# Side-chain swaps in a nanobody against a Poales BPM/SPOP BACK domain protein

The surface covered by this binder was a largely hydrophobic, helical patch with a few polar and charged side chains. It lay toward the C-terminus of the target, a BPM/SPOP BACK domain-containing protein from Poales, of which this sequence may be a single domain. Every structure and binding effect described here was computed, not measured.

Target sequence: MDDGEEAAAVMAQYLLVAADRYGMERLKKVCEDVLFRHVVVATAATSLALAEQHDCPELKDAILRFVTSPARLKAVMASDGYEHLITSFPSIATEILAMLAAQLST

Starting nanobody (VHH, 118 residues): QVQLQESGGGLVQAGGSLRLSCAASGTISSISVMGWYRQAPGKERELVAGIYSNGVPVYADSVKSRFTISRDNAKNTVYLQMNSLKPEDTAVYYCAAVVLDDGVTLYWGQGTQVTVSS

Computed backbone of the complex, before any changes:
Amino acid sequence: MDDGEEAAAVMAQYLLVAADRYGMERLKKVCEDVLFRHVVVATAATSLALAEQHDCPELKDAILRFVTSPARLKAVMASDGYEHLITSFPSIATEILAMLAAQLST
Amino acid sequence: QVQLQESGGGLVQAGGSLRLSCAASGTISSISVMGWYRQAPGKERELVAGIYSNGVPVYADSVKSRFTISRDNAKNTVYLQMNSLKPEDTAVYYCAAVVLDDGVTLYWGQGTQVTVSS
């Protein structure tokens, strides 16, 4: 359950929040890059929520593509962060459902 | 295995209202999301509204504030109240269910026609 990719993503999530709160734009960009490179199923829903909350549109788009992959979608929807994502960020939940029909229509 | 039965479509003048219903049967405990997609002639099927099993509703921007989705868990039925209808809302409306078992499966109803005349 805990691996190097997950640990890197979780650390970058905390640093992203702090960087945005204190206006540290260079650190924020570094955190976005780390989150992009280390996205995994266990952290993807939380990272997506943070990207929306903290105005990281390029990171948001990258994680959306990761999450809506047919191979990963069921695991992400079962993950701990998913209920928070749909409850707090309904625009993202809408976007996932909109993409789902196009991705699963075979 | 999930079966979906839609009802409530029809012809209405612009500004009018319709209420769609979709009853689910089969292995309904596995349904994560129920909702509505629509398809106008020559266009791709698009999301209209959905409701998660925990009660959270979602809406496409084009219908936000005009449409309301709700769920009756005792009847395993979702409703789409469509108010202030516009000719642009004309489409076949499909009930859908998202099931999370070994994968992600979308089940579809047969579709119900909604026609909004000017």

Residues are numbered sequentially along each chain, without an antibody numbering scheme. In the starting model, the binder's V33, L47 and Y52 gathered around target L97, while binder Y37 hydrogen-bonded to its backbone. CDR2 reached target Y82, E83, I86 and A93, and CDR3 covered target L73, K74, M77, L100, A101 and L104. Each variant was made from the best design so far and compared with it.

## V58F

Once V58F was made, the predicted interaction with the target was severely undermined. The binder's V58, in CDR2, had only grazed target P90, A93, T94 and L97. With phenylalanine there, the complex could not be modelled reliably, perhaps because the ring needed more room than this spot offered. Valine stayed.

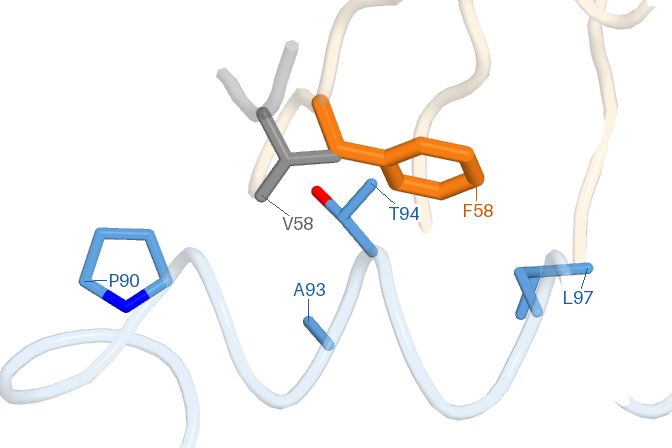
V58F beside target P90, A93, T94 and L97, with the old side chain in gray, the new one in orange and target residues in blue. Only one of the repeated predictions is pictured each time, with dashes for its possible hydrogen bonds; a bond that most other predictions lack is treated as absent in the text.

## Y52W

Y52W was tried, and modelled binding dropped sharply. The binder's Y52, also in CDR2, had hydrogen-bonded to target Y82 and rested against Y82, I86, A93 and L97. The variant had no dependable docked arrangement. Tryptophan is broader and puts its hydrogen-bond donor elsewhere, which may have suited this site less well.

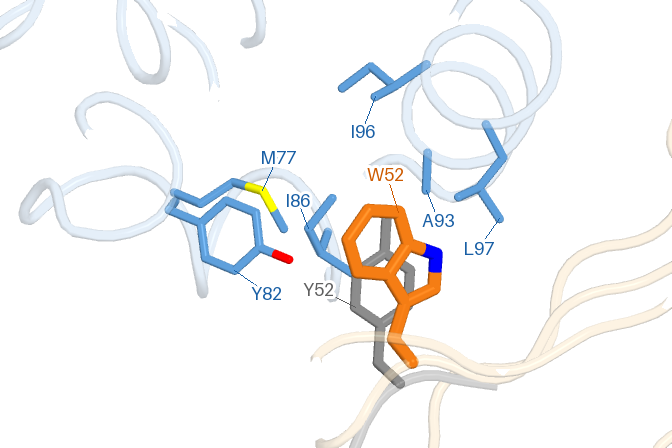
Y52W with target M77, Y82, I86, A93, I96 and L97.

## D102Y

When the binder carried D102Y, its predicted affinity fell. D102, in CDR3, had made only a glancing contact with target K74. Tyrosine replaced a small acidic group with a bulky ring, but the variant's placement was too uncertain for contacts to explain the loss. The swap was dropped.

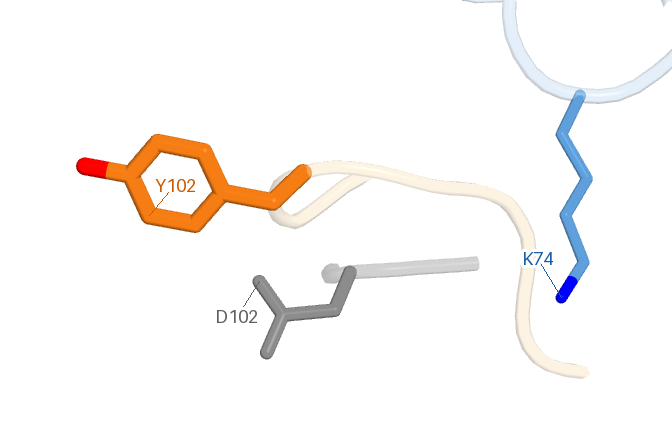
D102Y near target K74.

## Y52S

Y52S greatly weakened computed affinity. Serine kept a hydroxyl but gave up the ring that had lain against target Y82, I86, A93 and L97, and no trustworthy pose emerged. Such a short side chain could probably neither cover that surface nor reach a hydrogen-bond partner.

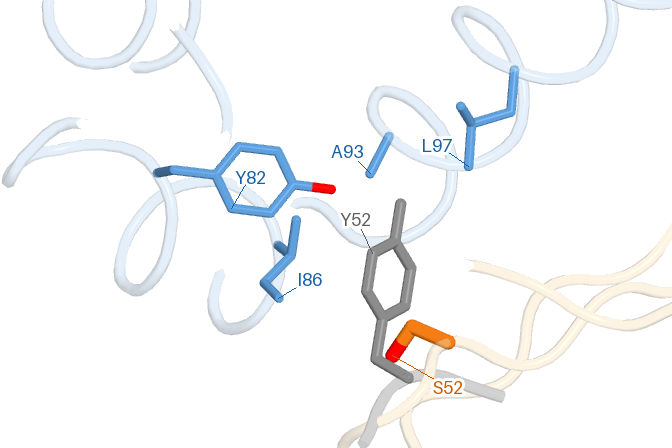
Y52S with target Y82, I86, A93 and L97.

## V58A

With V58A, the binder was predicted to grip the target better. Where valine had brushed several residues, alanine settled against target T94. Binder Y52 exchanged its hydrogen bond and packing with target Y82 for a hydrogen bond to the backbone of target A93, and binder V104 lost contact with target L100.

The smaller side chain may have let CDR2 sit more snugly against the helix. V58A was carried forward as the best design so far.

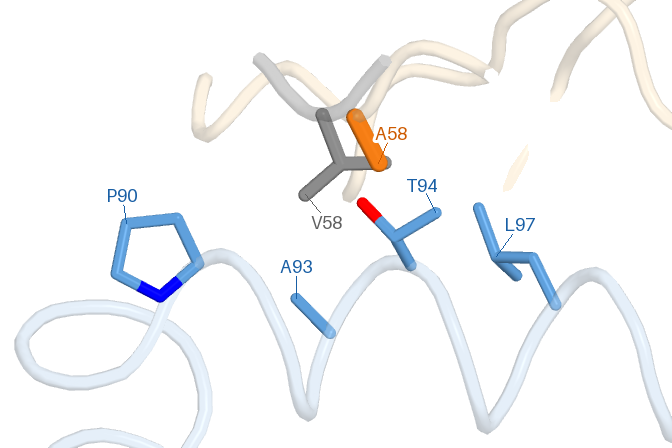
V58A with target P90, A93, T94 and L97.

## Y52F

Once Y52F was made, the modelled interaction was badly undermined. Binder Y52 had been lying against target I86, A93 and L97 and bonding to the A93 backbone. Phenylalanine removed only the hydroxyl, yet left no reliable pose, suggesting that this hydrogen bond helped to position the ring.

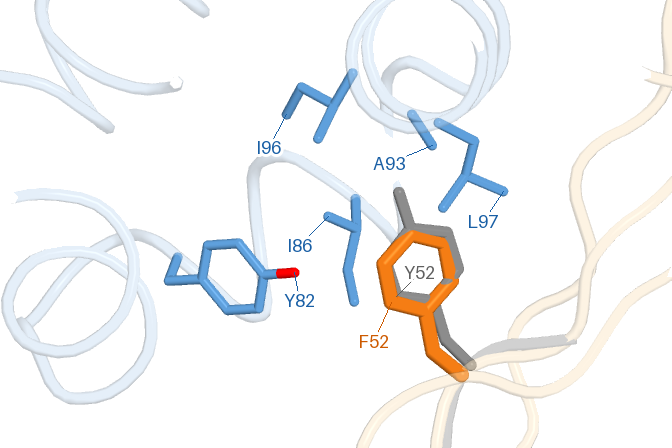
Y52F with target Y82, I86, A93, I96 and L97.

## A58S

A58S was tried, and predicted binding fell steeply. The binder's alanine had nestled against target T94, whereas the serine variant could not be placed with confidence. Serine is only a little larger, so polarity may have mattered as well as size: a hydroxyl is costly to bury without a partner.

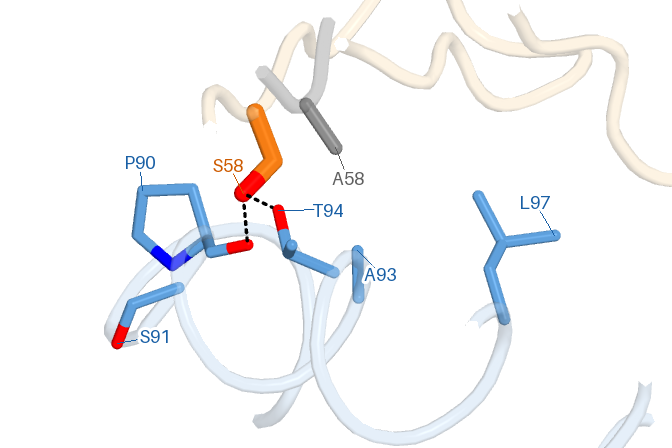
A58S with target P90, S91, A93, T94 and L97.

## V56F

Carrying V56F, the binder had a lower predicted affinity. In CDR2, V56 had contacted target T87, and phenylalanine spread across target I86, T87 and P90. Binder A58 also gained contact with target A93, while binder L106 lost target A101. Wider local contact may have come at the expense of the fit elsewhere, and valine was retained.

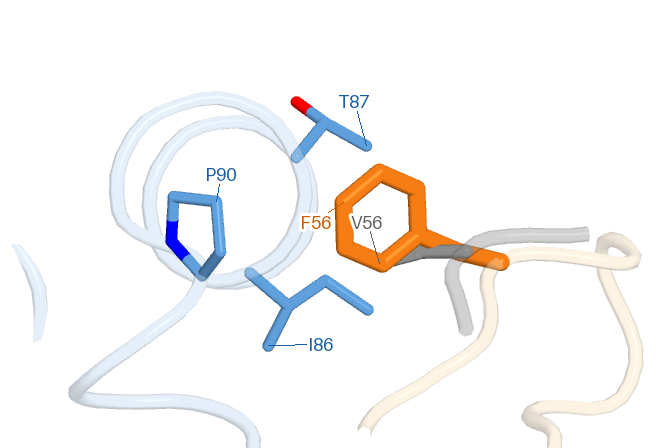
V56F with target I86, T87 and P90.

## V33L

V33L weakened predicted affinity by a wide margin. The binder's V33, in CDR1, had sat against target L97, and the leucine variant yielded no credible complex. Both side chains are hydrophobic, so the likelier problem was leucine's extra length in a space already shared with other binder residues.

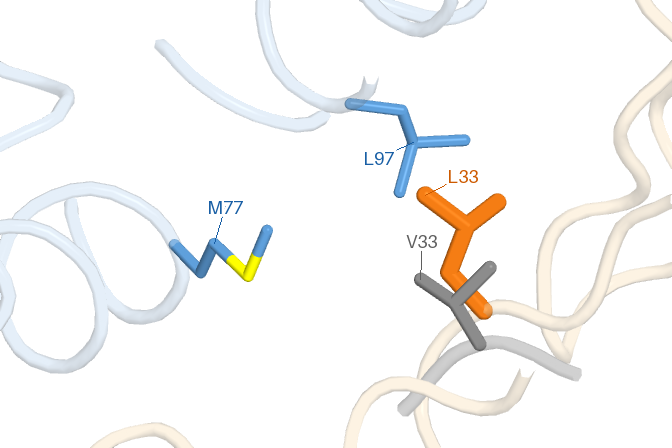
V33L with target M77 and L97.

## A58N

With A58N, the binder's modelled grip was far worse. Asparagine put a larger, polar group where alanine had met target T94, and the docking became unreliable. Taken with valine, phenylalanine and serine, this pointed to a site suited to a very small, nonpolar side chain. Alanine stayed.

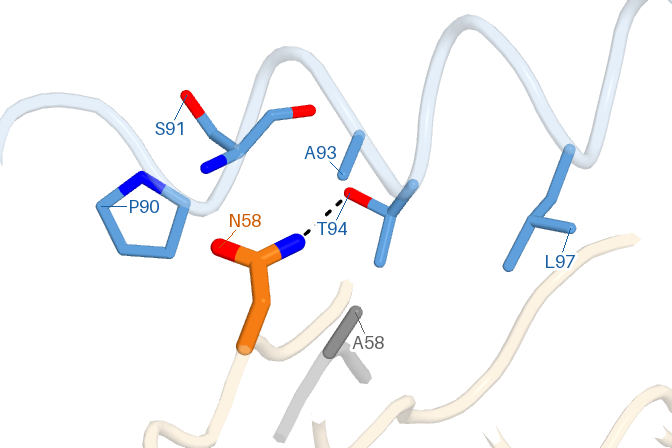
A58N with target P90, S91, A93, T94 and L97.

## D102N

Once D102N was made, the predicted interaction remained about as strong as in the best design so far. The binder's faint contact with target K74 gave way to no consistent contact at this position, and binder L106 lost target A101. Aspartate's charge therefore seemed dispensable when a similar shape was kept. The swap was not adopted.

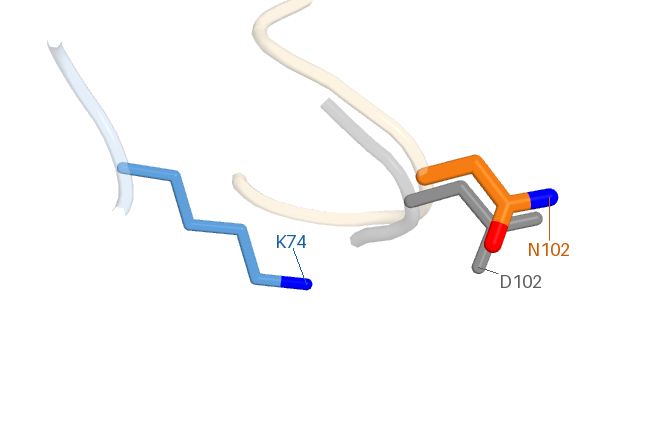
D102N near target K74.

## D102G

D102G was tried, and computed binding dropped. Glycine skimmed target K74 much as aspartate had, but the neighbouring binder D101 lost its backbone hydrogen bond to K74. Since asparagine was tolerated and tyrosine and glycine were not, a compact polar residue at 102 may have helped to hold the shape of CDR3.

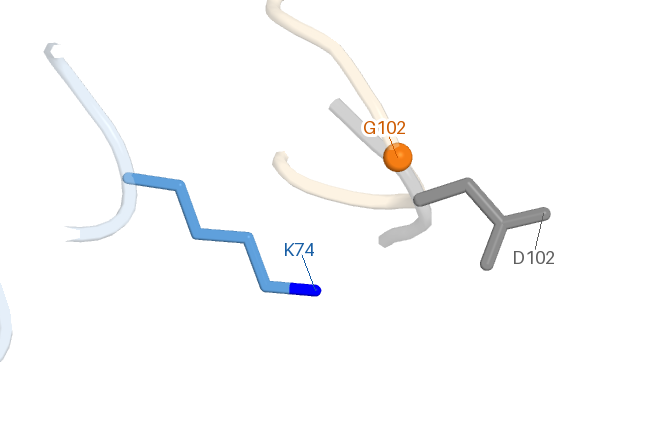
D102G near target K74.

## N54D

When the binder carried N54D, its expected affinity fell a long way. N54, in CDR2, had lain against target E83 and hydrogen-bonded to both E83 and T87. The variant bound in a different pose, with D54 forming a salt bridge to target R26.

Aspartate lacks the amide's hydrogen-bond donor and would repel E83, which plausibly disfavored the original arrangement. The swap was discarded.

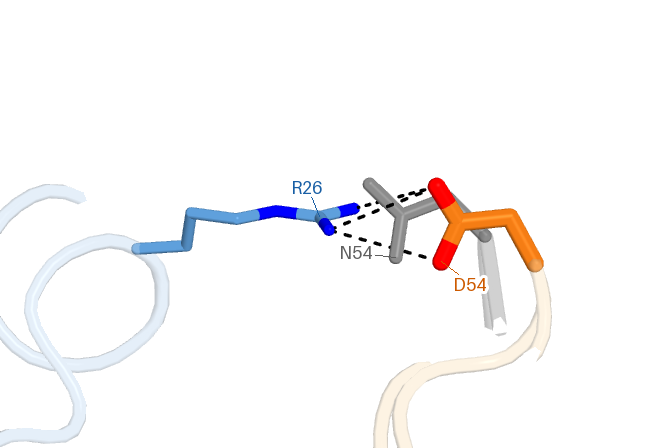
N54D with target R26, the old binder being laid onto the new pose.

## G103A

G103A left predicted affinity essentially as it was. The binder's G103, in CDR3, had been at the fringe of target K74, and alanine made no lasting contact with the target. The loop apparently had room for a methyl group but gained nothing from it, and glycine was kept.

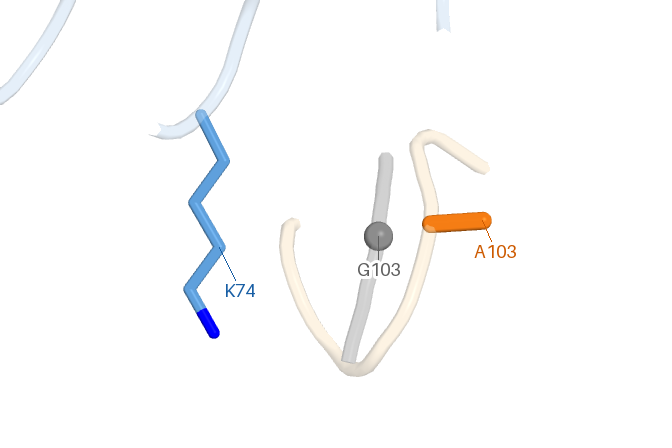
G103A near target K74.

## Y52W on the V58A design

With Y52W added to the V58A design, the predicted grip was worse. Tryptophan kept the contacts with target I86, A93 and L97, but hydrogen-bonded to target Y82 in place of the A93 backbone. Binder A58 gained target A93, and binder V98 lost target L100. The larger ring could be accommodated here, though it seemed to shift the fit unfavorably, so tyrosine remained.

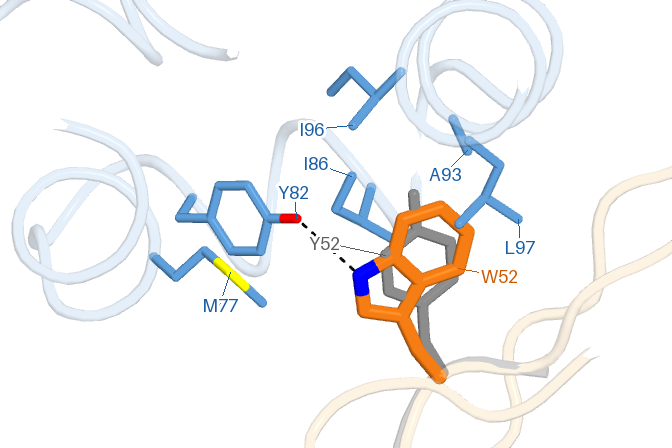
Y52W with target M77, Y82, I86, A93, I96 and L97.

## Y107S

Once Y107S was made, the modelled interaction was strengthened. Neither tyrosine nor serine at this CDR3 position touched the target consistently, so the contacts did not explain the gain. An indirect effect on the loop was possible, as the position adjoined binder L106. The swap joined V58A in the best design so far.

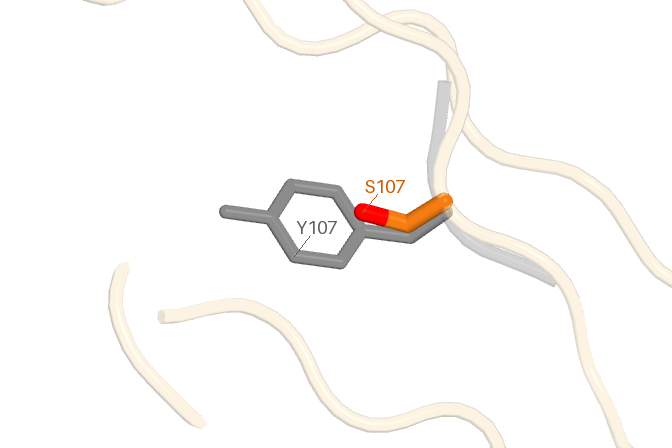
Y107S, with no target residue close enough to be drawn.

## Y52F on the V58A/Y107S design

Y52F was tried on this newer design, and predicted binding declined. Phenylalanine still met target I86, A93 and L97, but lost tyrosine's contact with target Y82 and its hydrogen bond to the A93 backbone. Because most of the ring's packing survived, the result supported a role for the hydroxyl. Tyrosine was kept.

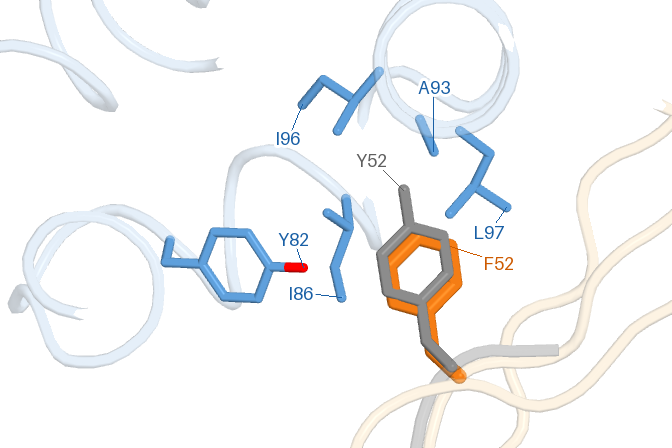
Y52F with target Y82, I86, A93, I96 and L97.

## V98L

Carrying V98L, the binder rose in predicted affinity. In CDR3, V98 had contacted target L100, and leucine extended that contact to target L73 and M77. Binder L106 also gained target L100, while binder V104 let go of target L73 and K74. The longer side chain probably filled this hydrophobic patch more completely, and the swap was kept.

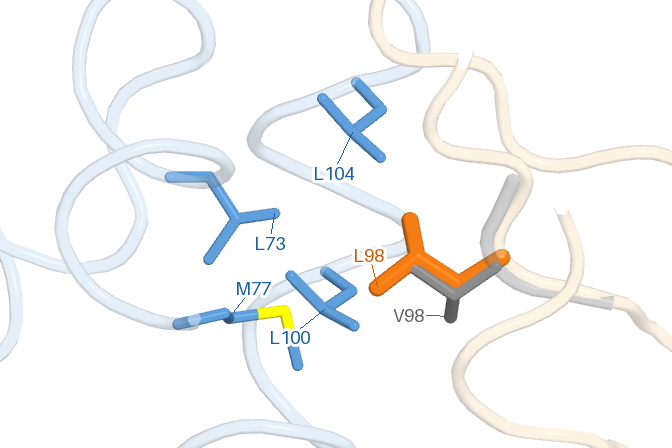
V98L with target L73, M77, L100 and L104.

## The resulting design

The best design overall was V58A/V98L/Y107S. It was predicted to bind far better than the starting nanobody, although its modelled interface was only moderately certain.

Final sequence: QVQLQESGGGLVQAGGSLRLSCAASGTISSISVMGWYRQAPGKERELVAGIYSNGVPAYADSVKSRFTISRDNAKNTVYLQMNSLKPEDTAVYYCAALVLDDGVTLSWGQGTQVTVSS

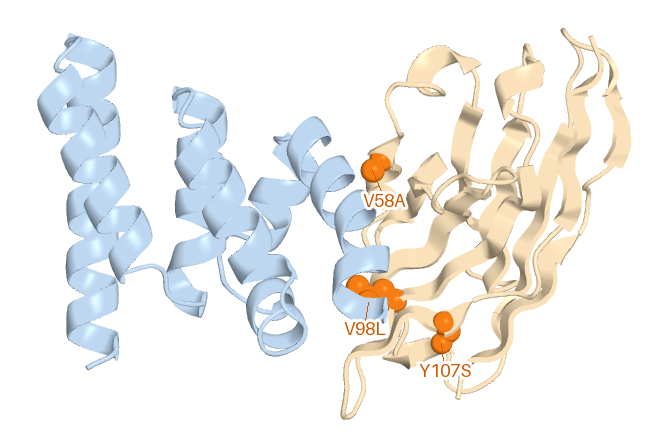
The final complex, with the target in pale blue, the binder in pale orange and the side chains that differ from the start as orange spheres.

## What the target wants from a binder

The predictions favored close nonpolar coverage of the helices around target L97. Binder V33, L47 and Y52 surrounded that residue, and Y37 bonded to its backbone. Position 52 did best with tyrosine, which offered both a ring for target I86, A93 and L97 and a hydroxyl for the A93 backbone. Nearby, the models preferred alanine at binder 58, against target A93 and T94, and valine at binder 56, against target I86 and T87.

In CDR3, the predictions favored leucine at 98 to span target L73, M77 and L100. Binder L100, V104 and L106, with framework W108, extended the coverage to target K74, A101 and L104, and backbone hydrogen bonds linked binder D101 to target K74 and binder Y59 to target T94. None of these supporting residues was varied. Binder 102 suited aspartate or asparagine, and serine was preferred to tyrosine at 107 for no evident reason.

The models argued against added bulk at binder 33, 56 and 58, polar groups at 58, any of the tested replacements for Y52, and glycine or tyrosine at 102. They also disfavored aspartate at binder 54, near target E83, even though N54 was not among the final design's main contacts.